The target is ribosomal-protein-alanine N-acetyltransferase from Bacillales.

Target sequence: MKCEFPVITTERLVLRKMVATDSKDMLEYFSDEQVMKFYGLSPFESEQEALDEIRWYDRIFGTDQGIRWALQTKEGKIIGSCGFHNWDQRHHRAEMGYELSRAYWGQGLMSEALAAVINYGFHTLPLNRIQALVEPENTQSLRLLEKAGFRQEGILSQYEFTSGKYDDLCMCAPVKSEYINRSQK

Starting binder: MILSIKREEMDGETFWRLRLERAGLEETGYIFEYWAPNDAGEMATTYWFRASRRAGAFSTLDAALAFAQ

Co-folded model of the target and the binder:
Amino acid sequence: MKCEFPVITTERLVLRKMVATDSKDMLEYFSDEQVMKFYGLSPFESEQEALDEIRWYDRIFGTDQGIRWALQTKEGKIIGSCGFHNWDQRHHRAEMGYELSRAYWGQGLMSEALAAVINYGFHTLPLNRIQALVEPENTQSLRLLEKAGFRQEGILSQYEFTSGKYDDLCMCAPVKSEYINRSQK
Amino acid sequence: MILSIKREEMDGETFWRLRLERAGLEETGYIFEYWAPNDAGEMATTYWFRASRRAGAFSTLDAALAFAQ
């Protein structure tokens, strides 16, 4: 039986299911080379690629392998996404992914979304471990995760082959006990 | 590396769910079918692969599976 997609409201955002009519807003941020610089995919060139991405979000939710929230402003614009994929039901862990339209950087919006999504992950799913794989050169993402309570656990050396070279990935994570202890301070 | 392949159907749509492994880390990938004109202008099945950091479109399932490796 399919669970209804959860809606989370934050100070400035509504986190909701991404739907096909959001595809043009999605294309706007996924076509930006700076947004996509460390994402692992080439910038999108067509609305069809955005519709295909939304199909992927539907399938990870429908097969219990993840959940990806659209980040909607109070004005109704979709400005990014945030959520979990590679959800391991047996081991109660998942991988976090996110992106934000460049026009909305530097305003604390992704930190606001991450806090809500991480809380949902540890208390509602529930998860014991949330992890992220981040290129070491992606200092913006590493700072964002550090503020959200992640610590760097180690380097996966030359884990990806991208643009003609091998790239390292940093494994970042909190476990639930670390998150709970930090939030009590 | 592909650890398993499962053909599934949801909401009337057929897809393939893949369990993948890279350097001891597991991930889930998907292959979807969609209908598009080929170079000859004939409607044909196209296969779209998606995992968290990789994606691609292919004319055959075998090509999509090879890319997923």

All structures and binding changes here are a computational model's predictions, not observations.

## Step 1: Tyr30 and Arg54

What if the binder has aspartate in place of Tyr30 and lysine in place of Arg54? Tyr30, on strand 3, lies against the target's Trp56, Arg59 and Ile60 and hydrogen-bonds to its Thr63, while Arg54 grazes its Leu41.

The pair is predicted to be very harmful. Lys54 still grazes Leu41, but Asp30 hardly reaches the helix. A short, charged side chain probably cannot replace the ring's broad cover.

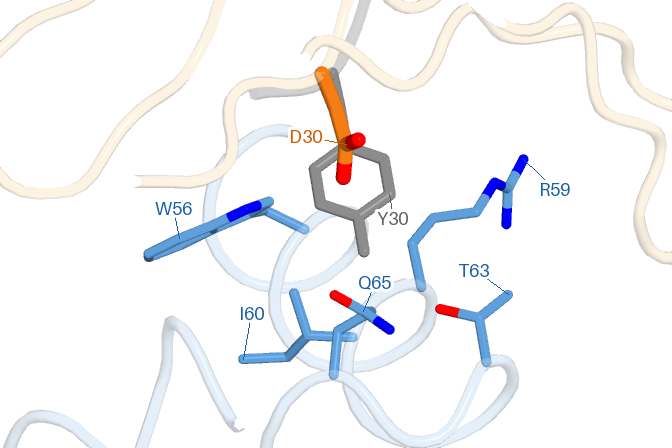
Aspartate in place of Tyr30 near target Trp56, Arg59, Ile60 and Thr63, with the old side chain gray, the new orange and the target blue. Here and below, any dashes link polar atoms that lie close in one sampled model; some don't hold up in repeat predictions, and the text doesn't count them.

## Step 2: Ala23 and Arg50

How does the binder fare with serine in place of Ala23 and asparagine in place of Arg50? Ala23 touches the target's Tyr159. Arg50, on strand 4, forms a salt bridge with its Glu53 and rests on its Trp56.

These swaps are predicted to be very harmful, leaving no reliable placement. Asparagine lacks arginine's charge and reach, though either swap could be responsible.

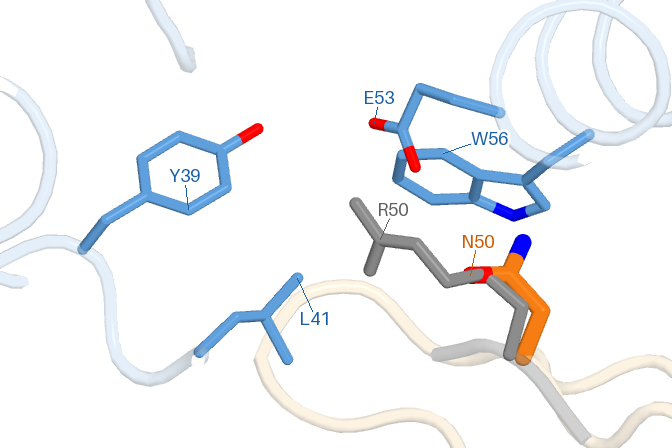
Asparagine in place of Arg50, overlaid on the earlier pose near target Glu53 and Trp56.

## Step 3: Gly12 and Trp35

What comes of aspartate in place of the binder's Gly12 and glutamate in place of its Trp35? Neither original residue steadily touches the target.

The change is predicted to be helpful, and both swaps enter the working design. The new residues also lack steady contacts, although binder Arg17 gains a hydrogen bond to the backbone of target Thr63. Any benefit seems indirect.

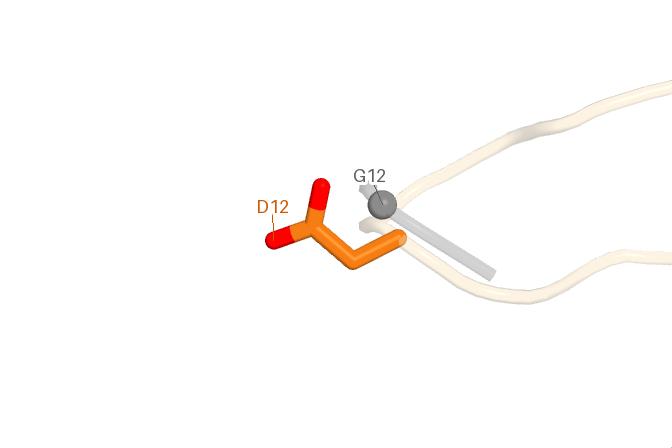
Aspartate in place of Gly12, with no target residue close enough to draw.

## Step 4: Glu8 and Arg50

What about glutamine in place of both Glu8 and Arg50 in the binder? Glu8 only brushes the target's Thr63, whereas Arg50 engages its Glu53 and Trp56.

This step is predicted to be severely harmful, and the binder's position becomes uncertain. Since Glu8 touches so little, the lost positive charge beside Glu53 is the likelier cause.

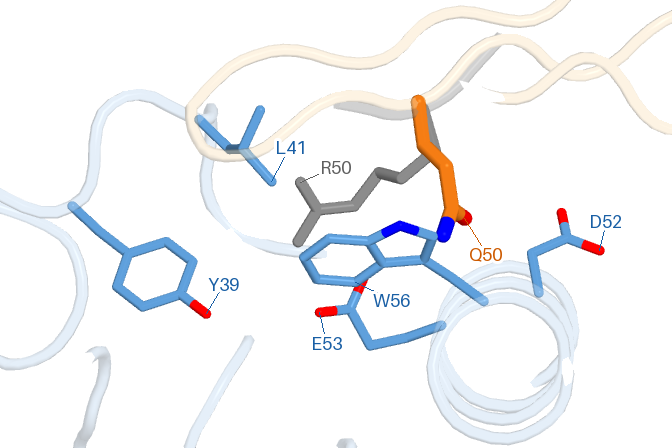
Glutamine in place of Arg50, overlaid on the earlier pose near target Glu53 and Trp56.

## Step 5: Leu25 and Phe32

What does histidine do in place of both Leu25 and Phe32, on the binder's strand 3? Leu25 meets the target's Tyr159, and Phe32 covers its Arg55, Trp56 and Arg59.

The combination is predicted to be very harmful. His25 still meets Tyr159, but binder Arg22 loses its backbone hydrogen bond there. His32 touches and hydrogen-bonds to Arg55 while giving up Trp56 and Arg59, suggesting that a smaller, polar ring covers this patch poorly.

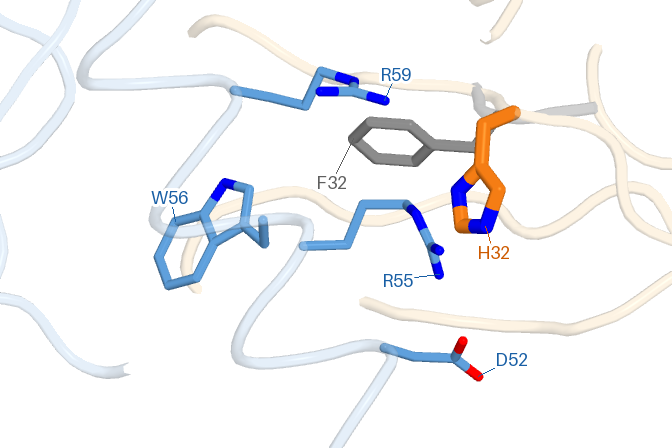
Histidine in place of Phe32 near target Arg55, Trp56 and Arg59.

## Step 6: Arg50 and Ala55

What happens with leucine in place of the binder's Arg50 and isoleucine in place of its Ala55? Arg50 contacts the target's Glu53 and Trp56, and Ala55 skims its Leu41.

Together they are predicted to be highly harmful, and no trustworthy complex emerges. Leucine cannot form the salt bridge, and isoleucine may add crowding.

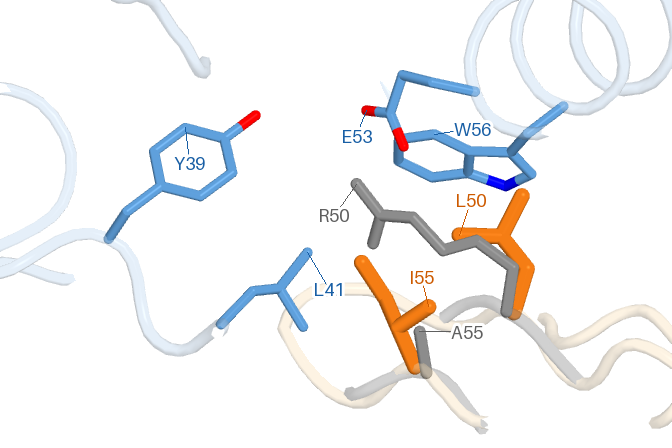
Leucine in place of Arg50 and isoleucine in place of Ala55, overlaid on the earlier pose near target Leu41, Glu53 and Trp56.

## Step 7: Ile5 and Glu21

How does the binder respond to alanine in place of Ile5 and aspartate in place of Glu21? These strand residues have no lasting target contact.

Shortening both is predicted to be helpful, so the working design takes them on. Neither replacement gains a steady contact, and the interface does not explain the improvement.

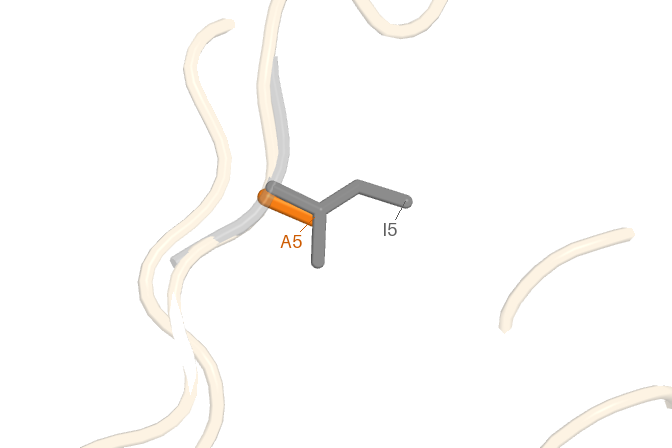
Alanine in place of Ile5, with no target residue close enough to draw.

## Step 8: Phe15 and Phe32

What follows from lysine in place of the binder's Phe15 and glycine in place of its Phe32? Phe15 leans on the target's Arg59 and Thr63, and Phe32 on its Arg55, Trp56 and Arg59.

Removing both rings is predicted to be very harmful, with no dependable binding position. Glycine presumably leaves a gap and loosens the strand, while lysine may repel Arg59.

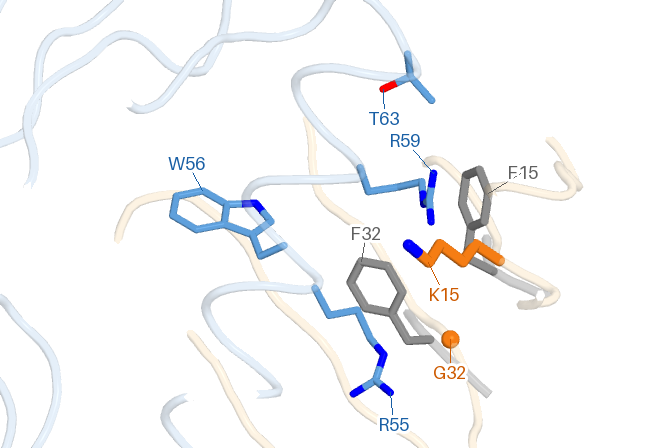
Glycine in place of Phe32 and lysine in place of Phe15, overlaid on the earlier pose near target Arg55, Trp56, Arg59 and Thr63.

## Step 9: Arg50 and Ser52

What if the binder carries tyrosine in place of Arg50 and histidine in place of Ser52? Arg50 meets the target's Glu53 and Trp56, and Ser52, in a loop, touches its His85.

The swaps are predicted to be strongly harmful, and the model cannot settle on a placement. Tyrosine offers Glu53 no charge, and histidine may be too bulky.

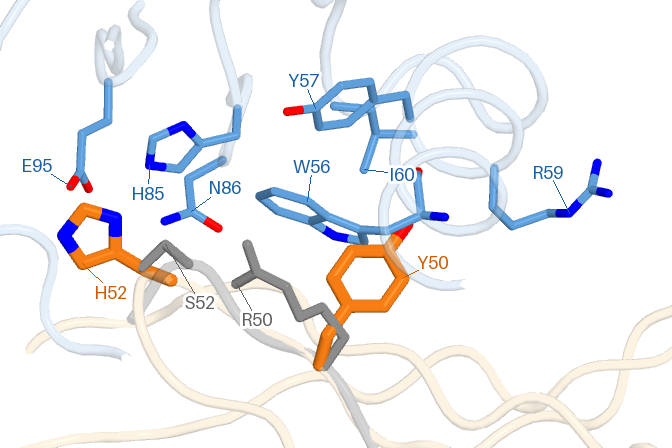
Tyrosine in place of Arg50 and histidine in place of Ser52, overlaid on the earlier pose near target Trp56 and His85.

## Step 10: Met10 and Arg53

What is the effect of valine in place of the binder's Met10 and lysine in place of its Arg53? Met10 touches the target's Arg59 and Gly62. From a loop, Arg53 forms salt bridges with the target's Glu135 and Glu160 and hydrogen-bonds to the backbone of its Tyr39.

This pair is predicted to be very harmful. Val10 keeps methionine's partners, but Lys53 makes only glancing contact. Lysine's single amino group probably cannot span the pocket as arginine's forked tip does.

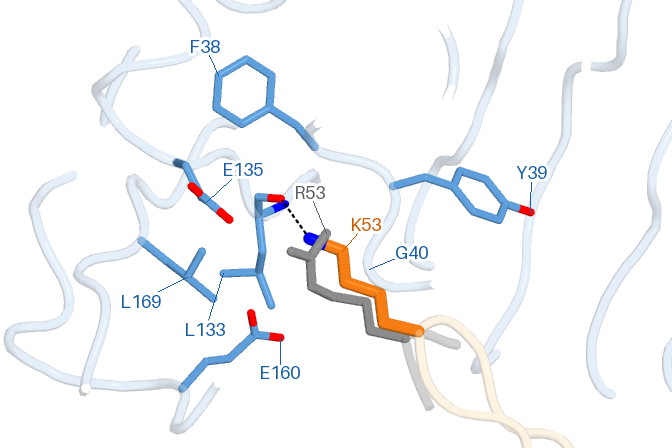
Lysine in place of Arg53 near target Tyr39, Glu135 and Glu160.

## Step 11: Glu13 and Arg22

What about arginine in place of Glu13 and lysine in place of Arg22, on the binder's strand 2? Glu13 forms salt bridges with the target's Arg55 and Arg59, and Arg22 has a backbone hydrogen bond to its Tyr159.

The step is predicted to be severely harmful. Lys22 keeps that bond and adds a salt bridge to target Glu160, but Arg13 puts positive charge beside Arg55. Turning attraction into repulsion likely outweighs the gain.

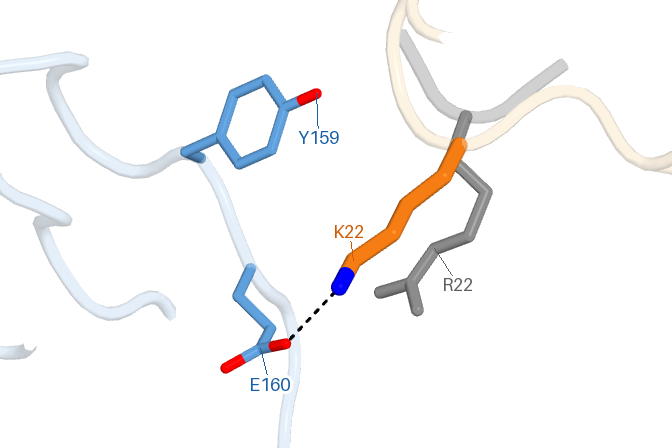
Lysine in place of Arg22 near target Tyr159 and Glu160.

## Step 12: Glu27 and Arg53

How does the binder fare with arginine in place of Glu27 and lysine in place of Arg53? Glu27 brushes the target's Asn86, while Arg53 links its Tyr39, Glu135 and Glu160.

The result is predicted to be harmful, though less so than step 10. Arg27 rests on Asn86 and pairs with target Glu95, but Lys53 holds only Glu160. The new contacts may partly offset lysine's shortcomings.

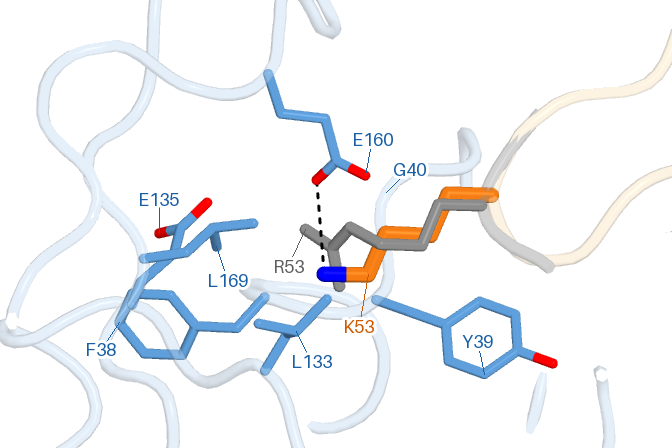
Lysine in place of Arg53 beside target Tyr39, Glu135 and Glu160.

## Step 13: Trp48 and Ala57

What comes of phenylalanine in place of the binder's Trp48 and lysine in place of its Ala57? Trp48 lies on the target's Asp52 and Trp56, and Ala57, on strand 5, has no steady partner.

These swaps are predicted to be helpful and join the working design. Phe48 keeps only Asp52, with which Lys57 now forms a salt bridge. That pairing is a plausible reason, though neither swap is tested alone.

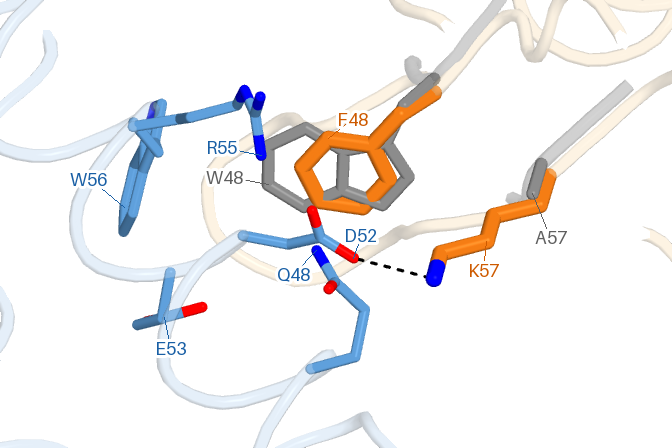
Phenylalanine in place of Trp48 and lysine in place of Ala57 near target Asp52 and Trp56.

## Step 14: Arg50 and Lys57

What happens with valine in place of the binder's Arg50 and glutamine in place of its Lys57? Arg50 pairs with the target's Glu53 and rests on its Trp56, and Lys57 pairs with its Asp52.

Losing both charges is predicted to be very harmful. The binder relocates, with Val50 on target Thr124 and Gln57 against target Thr9, Ala115 and Ala116. The salt bridges probably help fix the original position.

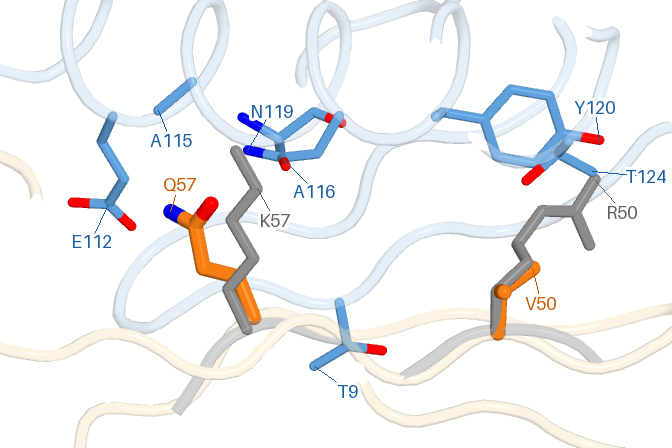
Glutamine in place of Lys57 and valine in place of Arg50, with the old binder overlaid on the new pose near target Thr9, Ala115, Ala116 and Thr124.

## Step 15: Phe32 and Arg50

What does tryptophan do in place of both Phe32 and Arg50 in the binder? Both touch the target's Trp56, with Phe32 also on its Arg55 and Arg59, and Arg50 on its Glu53.

The larger rings are predicted to be very harmful, yielding no credible placement. The missing charge could account for this, perhaps with added crowding.

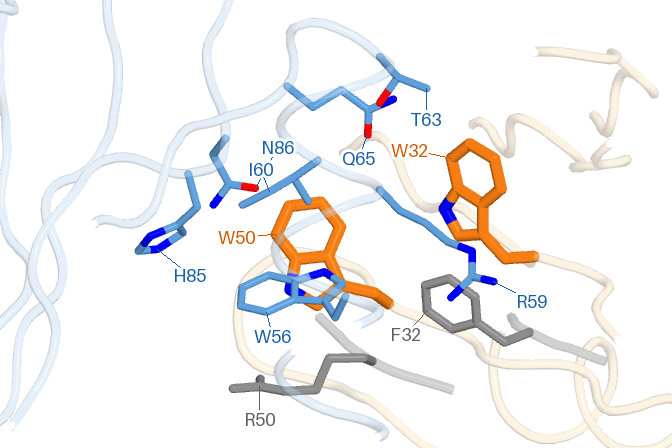
Tryptophan in place of Arg50 and Phe32 near target Trp56, Arg59 and Ile60.

## What the target wants

The best design carries the swaps from steps 3, 7 and 13 and is predicted to bind far better than the start, with a confidently modelled interface.

Final binder: MILSAKREEMDDETFWRLRLDRAGLEETGYIFEYEAPNDAGEMATTYFFRASRRAGKFSTLDAALAFAQ

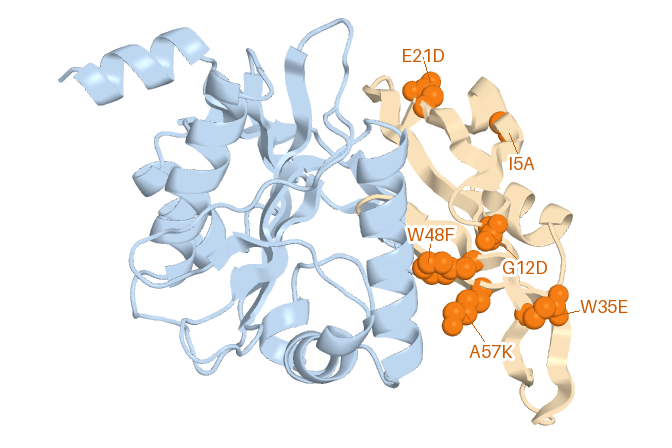
The final complex, with the target pale blue, the binder pale orange and changed side chains as orange spheres.

The predictions favor aromatic cover for the target helix around Trp56 and Arg59, supplied by the binder's Phe15, Tyr30 and Phe32. They also favor matched charges along that helix: binder Glu13 opposite Arg55 and Arg59, Arg50 opposite Glu53, and Lys57 opposite Asp52. Beyond it, binder Arg53 suits the target's Glu135 and Glu160 better than lysine appears to, and binder residues 22, 23 and 25 rest against target Tyr159.

Because swaps always come in pairs, individual roles remain inferences. The most consistent warning is against replacing Arg50 with a neutral residue, whether polar, aliphatic or aromatic. The predictions also discourage small or polar replacements for the binder's central rings, and positive charge facing the target's arginines.